The starting design is a 120-residue nanobody that sits against helices and neighboring loops of the sulfurtransferase TusA from Alphaproteobacteria. Nothing here rests on measured binding: every structure and outcome is a prediction.

Starting design: EVQVVESGGGLVQPGGSLRLSCAASGFSVSAPGIYLGWYRQAPGNQHERVAIILGDGFATYPDSVKGRFTISRDNAKNTGYLQMNSLKSEDTAVYYCAAIDMSRAWAIYWGQGTQVTVSS

Target: MKDSVENYEIILDTSGTECPIPVLKARRLTSTLKDGTIVKIIATDPLAEADFQHYCSQSNYEYLSCHKQNGKIIIRYKFKNI

Predicted complex (target, then binder):
């Protein structure tokens, strides 16, 4: 079995919720994450892009991308345990 | 102490207008880490966000009120507003102002609410 690169992905679906709930769910998740984990957020709140940009900036996480897919907002960032 | 206090609710006929006020104290409505929002709750329902404005002035609304409601801020008076036009009976609810402080872990500061009744 080939050793994996350390970038594995955790999916957090926040569909149907509104600010601040998506960020609060993501914050609660951090106690279970390993350094370097990529968090994929699925969201329906139009504020989600701004929320997660602020969240990553304040937490010193690496904001990776935001795009729309199938009527949802898909955000990825890398968790850092600093 | 951080507070928001709503005013301006009342009884109005369908098609009418009201402007709600949200007086803030203990923080600035224009602070860059603050979102200001308006929510409503009718009896037996969950609350619904009807407007929110970001620090840069971007505002968003659900389809149920888009085009009829406008959120704004007056920095000099440290007050937010919700202008509600073309009111419908479905808009009857208690309306709450909320401030969300991103610098304090997205803490939410709720007002006590103001009743809006739209009655034919």
């Amino acid at each position: 079995m080939k050793d994996s690169v350390e970038n594995y992905e955790i999916i957090l679906d926040t569909s149907g919720t509104e600010c601040p709930i998506p960020v609060l769910k993501a914050r609660r998740l951090t106690s279970t994450l390993k350094d370097g984990t990529i968090v994929k957020i699925i969201a329906t709140d139009p504020l989600a892009e701004a929320d997660f940009q602020h969240y990553c900036s304040q937490s010193n996480y690496e904001y990776l991308s935001c795009h729309k897919q199938n009527g949802k907002i898909i955000i990825r960032y890398k968790f850092k345990n600093i | 102490e951080v507070q928001v206090v709503e005013s301006g609710g009342g009884l109005v006929q369908p098609g009418g207008s009201l402007r709600l006020s949200c007086a803030a104290s203990g923080f600035s409505v224009s602070a860059p880490g603050i979102y200001l929002g308006w929510y409503r709750q009718a009896p037996g329902n969950q609350h619904e966000r009807v407007a929110i404005i970001l620090g840069d002035g971007f505002a968003t609304y659900p389809d149920s009120v888009k085009g009829r409601f406008t959120i704004s801020r007056d920095n000099a008076k440290n007050t937010g507003y919700l202008q509600m036009n073309s009111l419908k009976s479905e808009d009857t609810a208690v309306y709450y102002c909320a401030a969300i402080d991103m610098s304090r872990a997205w803490a939410i500061y709720w007002g006590q609410g103001t009743q809006v009744t739209v009655s034919s």

Numbering runs sequentially along each chain, not by an antibody scheme. The binder's CDR3 covers target C19, P20, V23, H54 and Y55, and its backbone hydrogen-bonds to target R27 and Q58. CDR1 reaches target D51, CDR2 gathers around target L47, and framework R49 forms a salt bridge with target D45.

Consider A105→G, at a CDR3 position whose backbone hydrogen-bonds to target R27. Predicted affinity rises relative to the start, and the swap is kept. Glycine makes the same bond, so the contacts do not explain the gain; the loop may settle more easily without the methyl group.

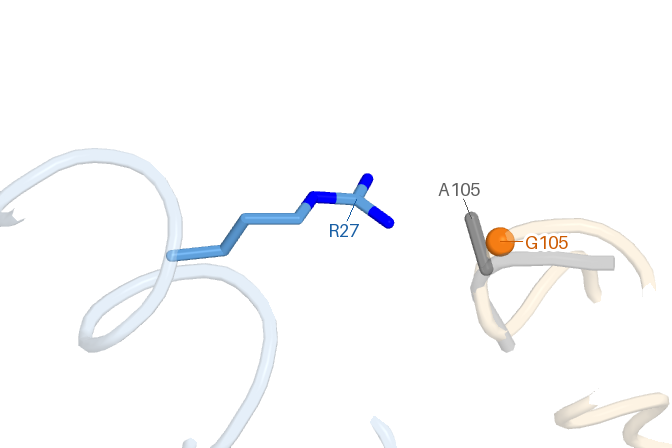
A105→G beside target R27, with the old side chain in gray, the new residue in orange and the target in blue. Only one of the repeated predictions is pictured each time, with dashes for its possible hydrogen bonds; the description keeps to bonds found in a majority of the models.

G105→I puts a branched side chain on that same R27-bonded backbone. When it is modeled, the complex is greatly destabilized, and glycine stays. No reliable pose emerges, perhaps because the loop cannot accommodate the bulk.

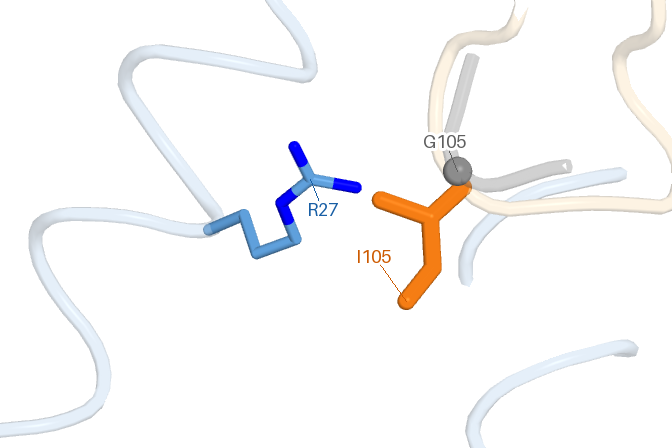
G105→I laid onto the earlier design's pose, beside target R27.

W106→F shrinks the CDR3 ring that lies against target P20, V23, D51, H54 and Y55 and hydrogen-bonds to Q58. In silico, affinity falls far below that of the best design so far. The variant cannot be placed with confidence; phenylalanine probably covers too little of this surface, and it lacks tryptophan's hydrogen-bonding NH.

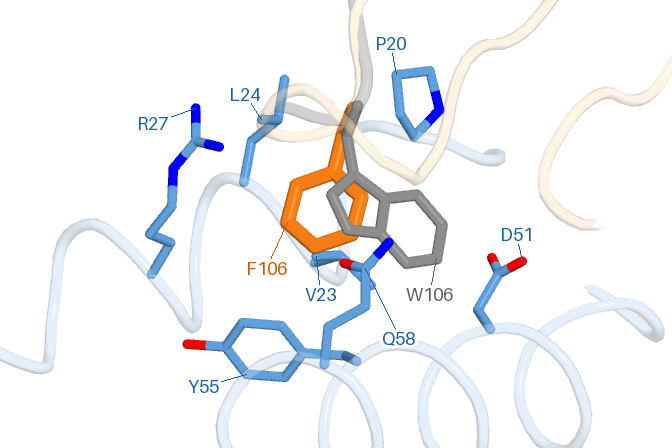
W106→F laid onto the earlier pose, among target P20, V23, D51, Y55 and Q58.

M102→L changes a CDR3 residue that rests on target H54 and bonds through its backbone to Q58. The swap appears beneficial to predicted binding and is carried forward. Leucine keeps the same contacts, and being less flexible than methionine, it may lose less freedom in making them.

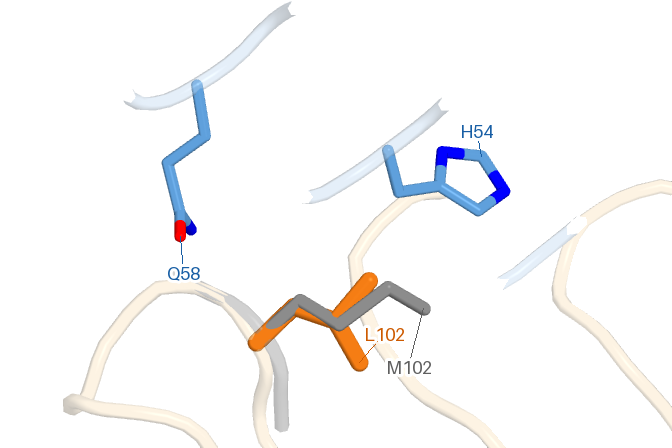
M102→L with target H54 and Q58.

I52→Y + S103→K alters a CDR2 residue lying against target L47 and a CDR3 residue that grazes target Q58. The pair is predicted to weaken binding sharply and is dropped. No dependable pose results. Tyrosine may crowd L47, but its effect cannot be separated from the lysine's.

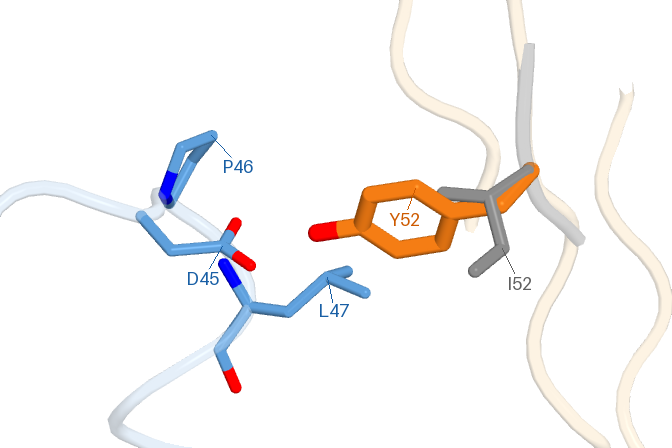
I52→Y laid onto the earlier pose, near target D45, P46 and L47.

Consider W106→I, replacing the ring that now spans target C19, P20, V23, D51, H54 and Y55 and bonds to Q58. Relative to the best design so far, computed affinity is much lower, so tryptophan stays. The binder finds no convincing position, suggesting that a small hydrophobic side chain cannot stand in for the broad indole.

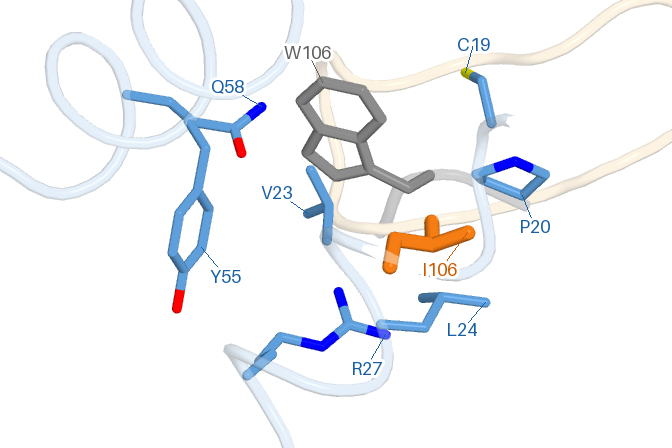
W106→I laid onto the earlier pose, among target C19, P20, V23, Y55 and Q58.

Y35→W + G105→Y enlarges two residues. In CDR1, Y35 touches target C19, L47 and H54 and hydrogen-bonds to D51, while G105 holds target R27 through its backbone. When the pair is modeled, the complex is strongly destabilized, and neither swap is kept. W35 adds contact with target A50 and meets D51 without bonding, and Y105 leans on R27 without the backbone bond. Binder W106 switches its hydrogen bond from target Q58 to D51, and binder T60 leaves L47. The added packing seems a poor trade for the lost bonds, though neither swap can be blamed alone.

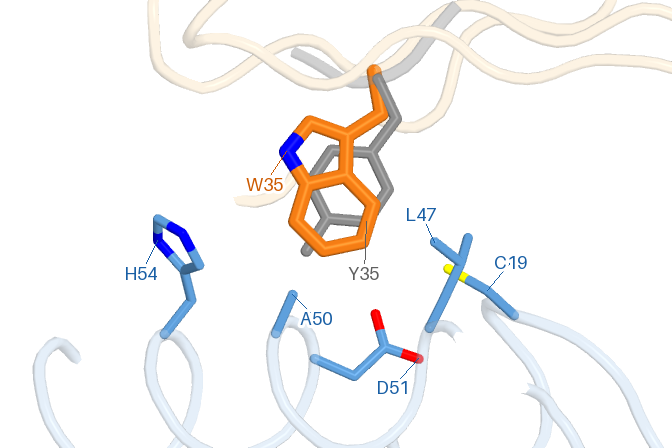
Y35→W with target C19, L47, A50, D51 and H54.

I100→L moves the branch point of a CDR3 side chain nestled against target C19 and P20. In silico, affinity declines steeply, and isoleucine is retained. The variant has no trustworthy pose. Since the two residues are isomers, shape is probably what matters here.

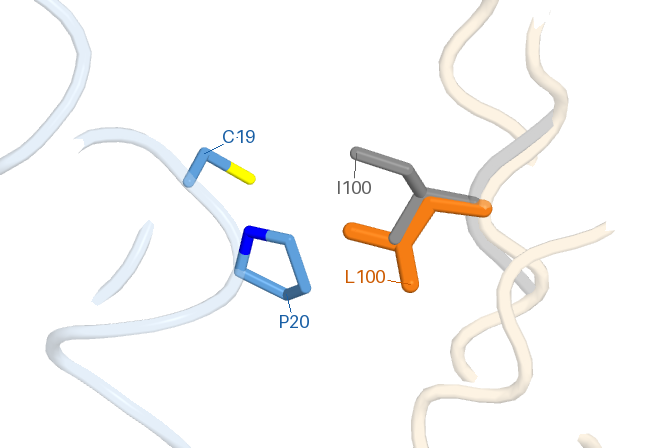
I100→L laid onto the earlier pose, beside target C19 and P20.

G105→H adds a polar ring where the binder's backbone bonds to target R27. It appears highly detrimental to modeled binding and is set aside. Histidine both touches and hydrogen-bonds to R27, but binder L102 and W106 lose their bonds to target Q58, and W106 comes away from target D51. The local gain seems to displace the rest of the loop.

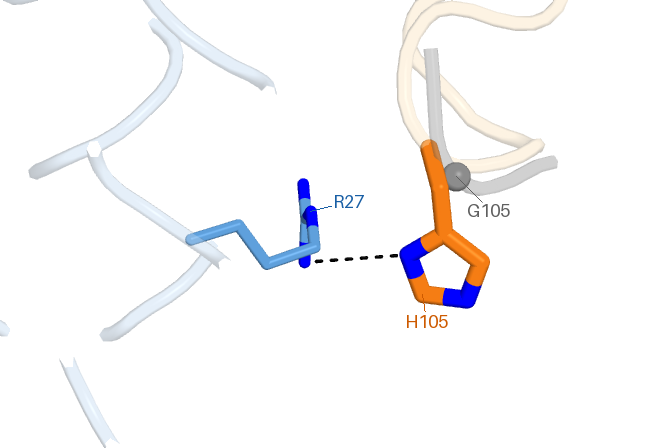
G105→H beside target R27.

Y35→P + L102→T replaces the tyrosine that bonds to target D51 and touches C19, L47 and H54, along with the leucine that meets target H54 and Q58. Together they are predicted to weaken binding severely, and both are discarded. No clear pose is found. Proline may distort the backbone and threonine may cover H54 poorly, but their shares are unknown.

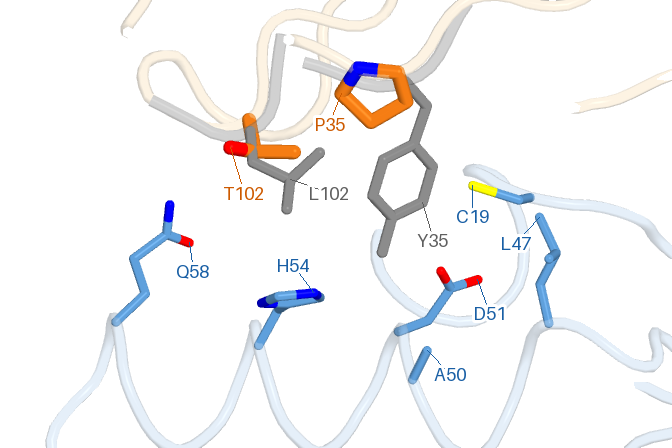
Y35→P + L102→T laid onto the earlier pose, with target C19, L47, D51, H54 and Q58.

Consider Y35→N, which trades that same D51-bonded ring for a short amide. Predicted affinity is far lower than for the best design so far, and the swap is not kept. The binder's placement is uncertain; asparagine can donate a hydrogen bond, but may be too short to reach target D51.

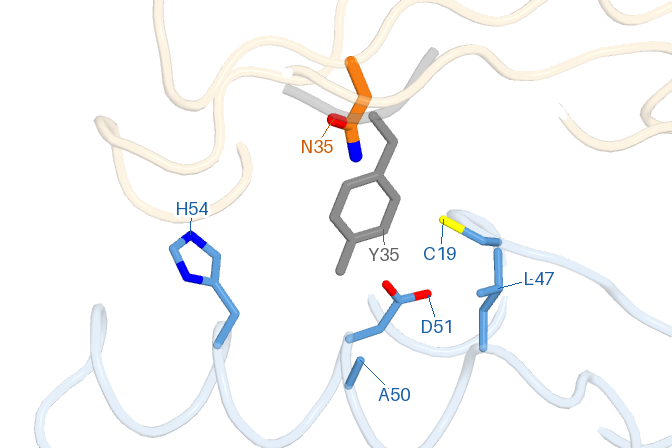
Y35→N with target C19, L47, A50, D51 and H54.

Y35→R + I108→M again replaces the tyrosine facing target D51, along with a CDR3 residue that now only brushes target P20. When the pair is modeled, the complex is stabilized, and this becomes the best design so far. R35 gives up the tyrosine's packing and forms a salt bridge with D51. M108 still only brushes P20, and binder R49 and T60 ease off target L47. The charge pair is a plausible source of the gain, although no variant separates the two swaps.

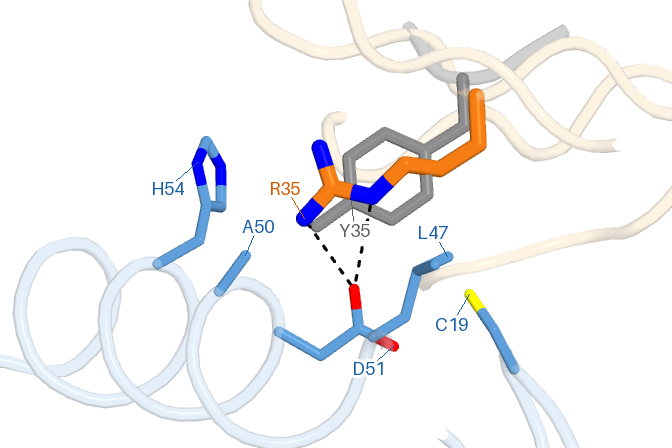
Y35→R with target C19, L47, A50, D51 and H54.

T60→Q lengthens a CDR2 residue in glancing contact with target P46 and L47. In silico, affinity is on par with the best design so far, and threonine stays. Glutamine settles against both residues, binder R49 regains L47, and binder M108 closes on target P20. This extra packing apparently adds little.

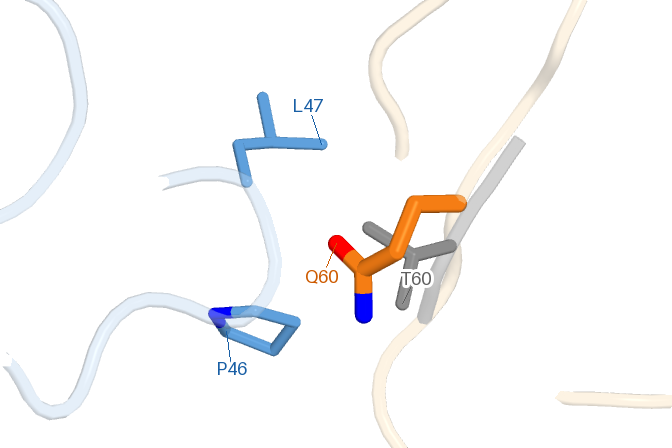
T60→Q beside target P46 and L47.

A59→T + T60→Y changes that same lightly engaged threonine and a CDR2 neighbor with no lasting target contact. The pair appears inconsequential for predicted binding and is not adopted. T59 stays clear of the target, while Y60 rests on target P46. Binder R49, W106 and M108 pick up target L47, L24 and P20, respectively, again suggesting that more contact need not mean a better design.

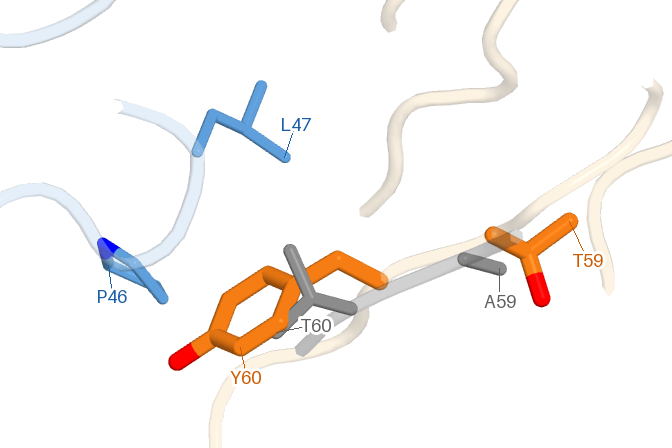
A59→T + T60→Y near target P46 and L47.

F58→S + A107→P changes residues in CDR2 and CDR3, neither in regular contact with the target. The pair leaves computed binding essentially unchanged and is not carried forward. The new residues also stay off the interface, which probably explains the tolerance.

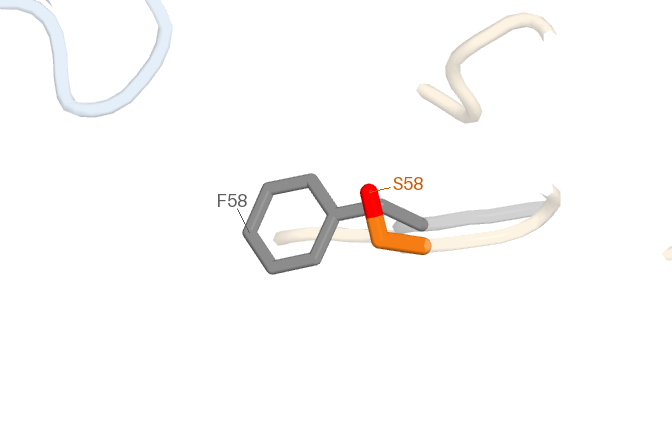
F58→S, with no target residue close enough to draw.

Consider W106→F again, now alongside L102, R35 and M108, with the tryptophan still touching target P20, V23, D51, H54 and Y55 and bonding to Q58. Predicted affinity is greatly lowered, so W106 remains. Phenylalanine keeps much of the packing but loses H54 and the Q58 bond, while binder M108 gains target P20. This supports the idea that the indole's reach and polarity matter.

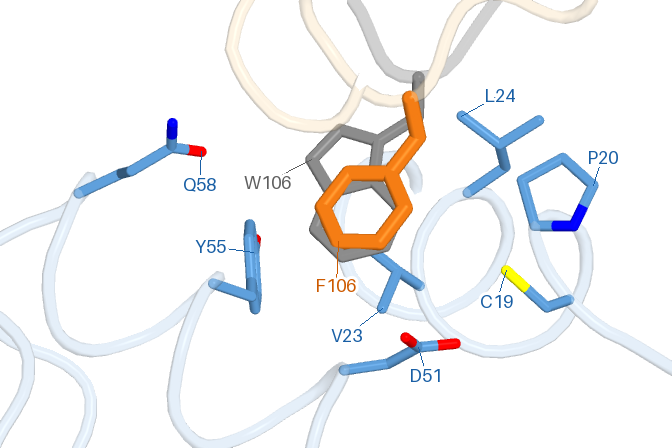
W106→F among target C19, P20, V23, L24, D51, Y55 and Q58.

R35→W replaces the arginine paired with target D51. It is predicted to weaken binding, and arginine stays. Tryptophan lies against target C19, L47, A50 and D51, and binder R49 regains L47. Binder W106 moves its hydrogen bond to D51 and now simply rests against target Q58. The wider packing apparently fails to repay the lost salt bridge.

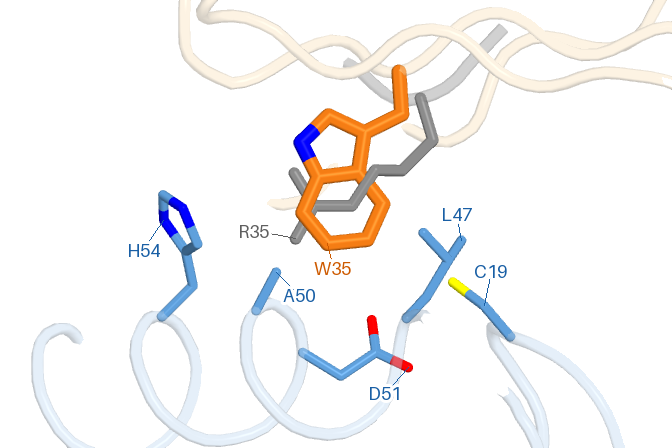
R35→W with target C19, L47, A50, D51 and H54.

The best design overall carries Y35→R + M102→L + A105→G + I108→M. It is predicted to bind far better than the start, with a confidently modeled interface.

Final design: EVQVVESGGGLVQPGGSLRLSCAASGFSVSAPGIRLGWYRQAPGNQHERVAIILGDGFATYPDSVKGRFTISRDNAKNTGYLQMNSLKSEDTAVYYCAAIDLSRGWAMYWGQGTQVTVSS

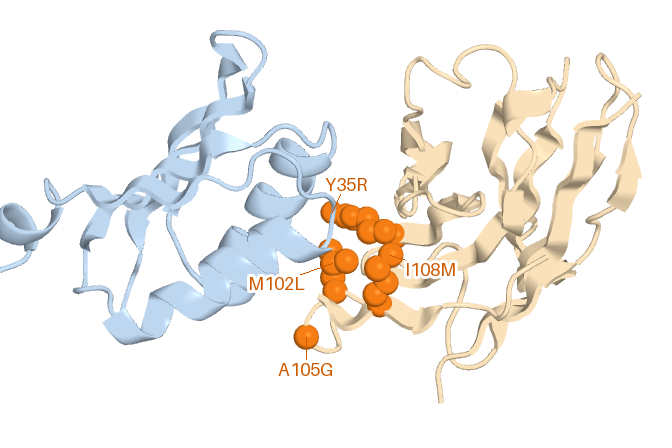
The final complex, with the target pale blue, the binder pale orange and the side chains that differ from the start as orange spheres.

Against this target, the predictions favor a closely fitted CDR3: tryptophan at 106 to span target P20, V23, D51, H54 and Y55 and bond to Q58, isoleucine at 100 on target C19 and P20, leucine at 102 on H54, and glycine at 105 with its backbone bonded to target R27. At binder position 35 they favor a long side chain that can bond to D51, with arginine in the best design. Binder R49 pairs with target D45, and aliphatic I52 and L54 cover target L47, though none of these is tested alone. The swaps tried at binder 58, 59, 60 and 107 make little difference. The predictions disfavor bulk at 105, smaller side chains at 106, leucine at 100, and giving up the bonds to D51 or Q58 for more packing.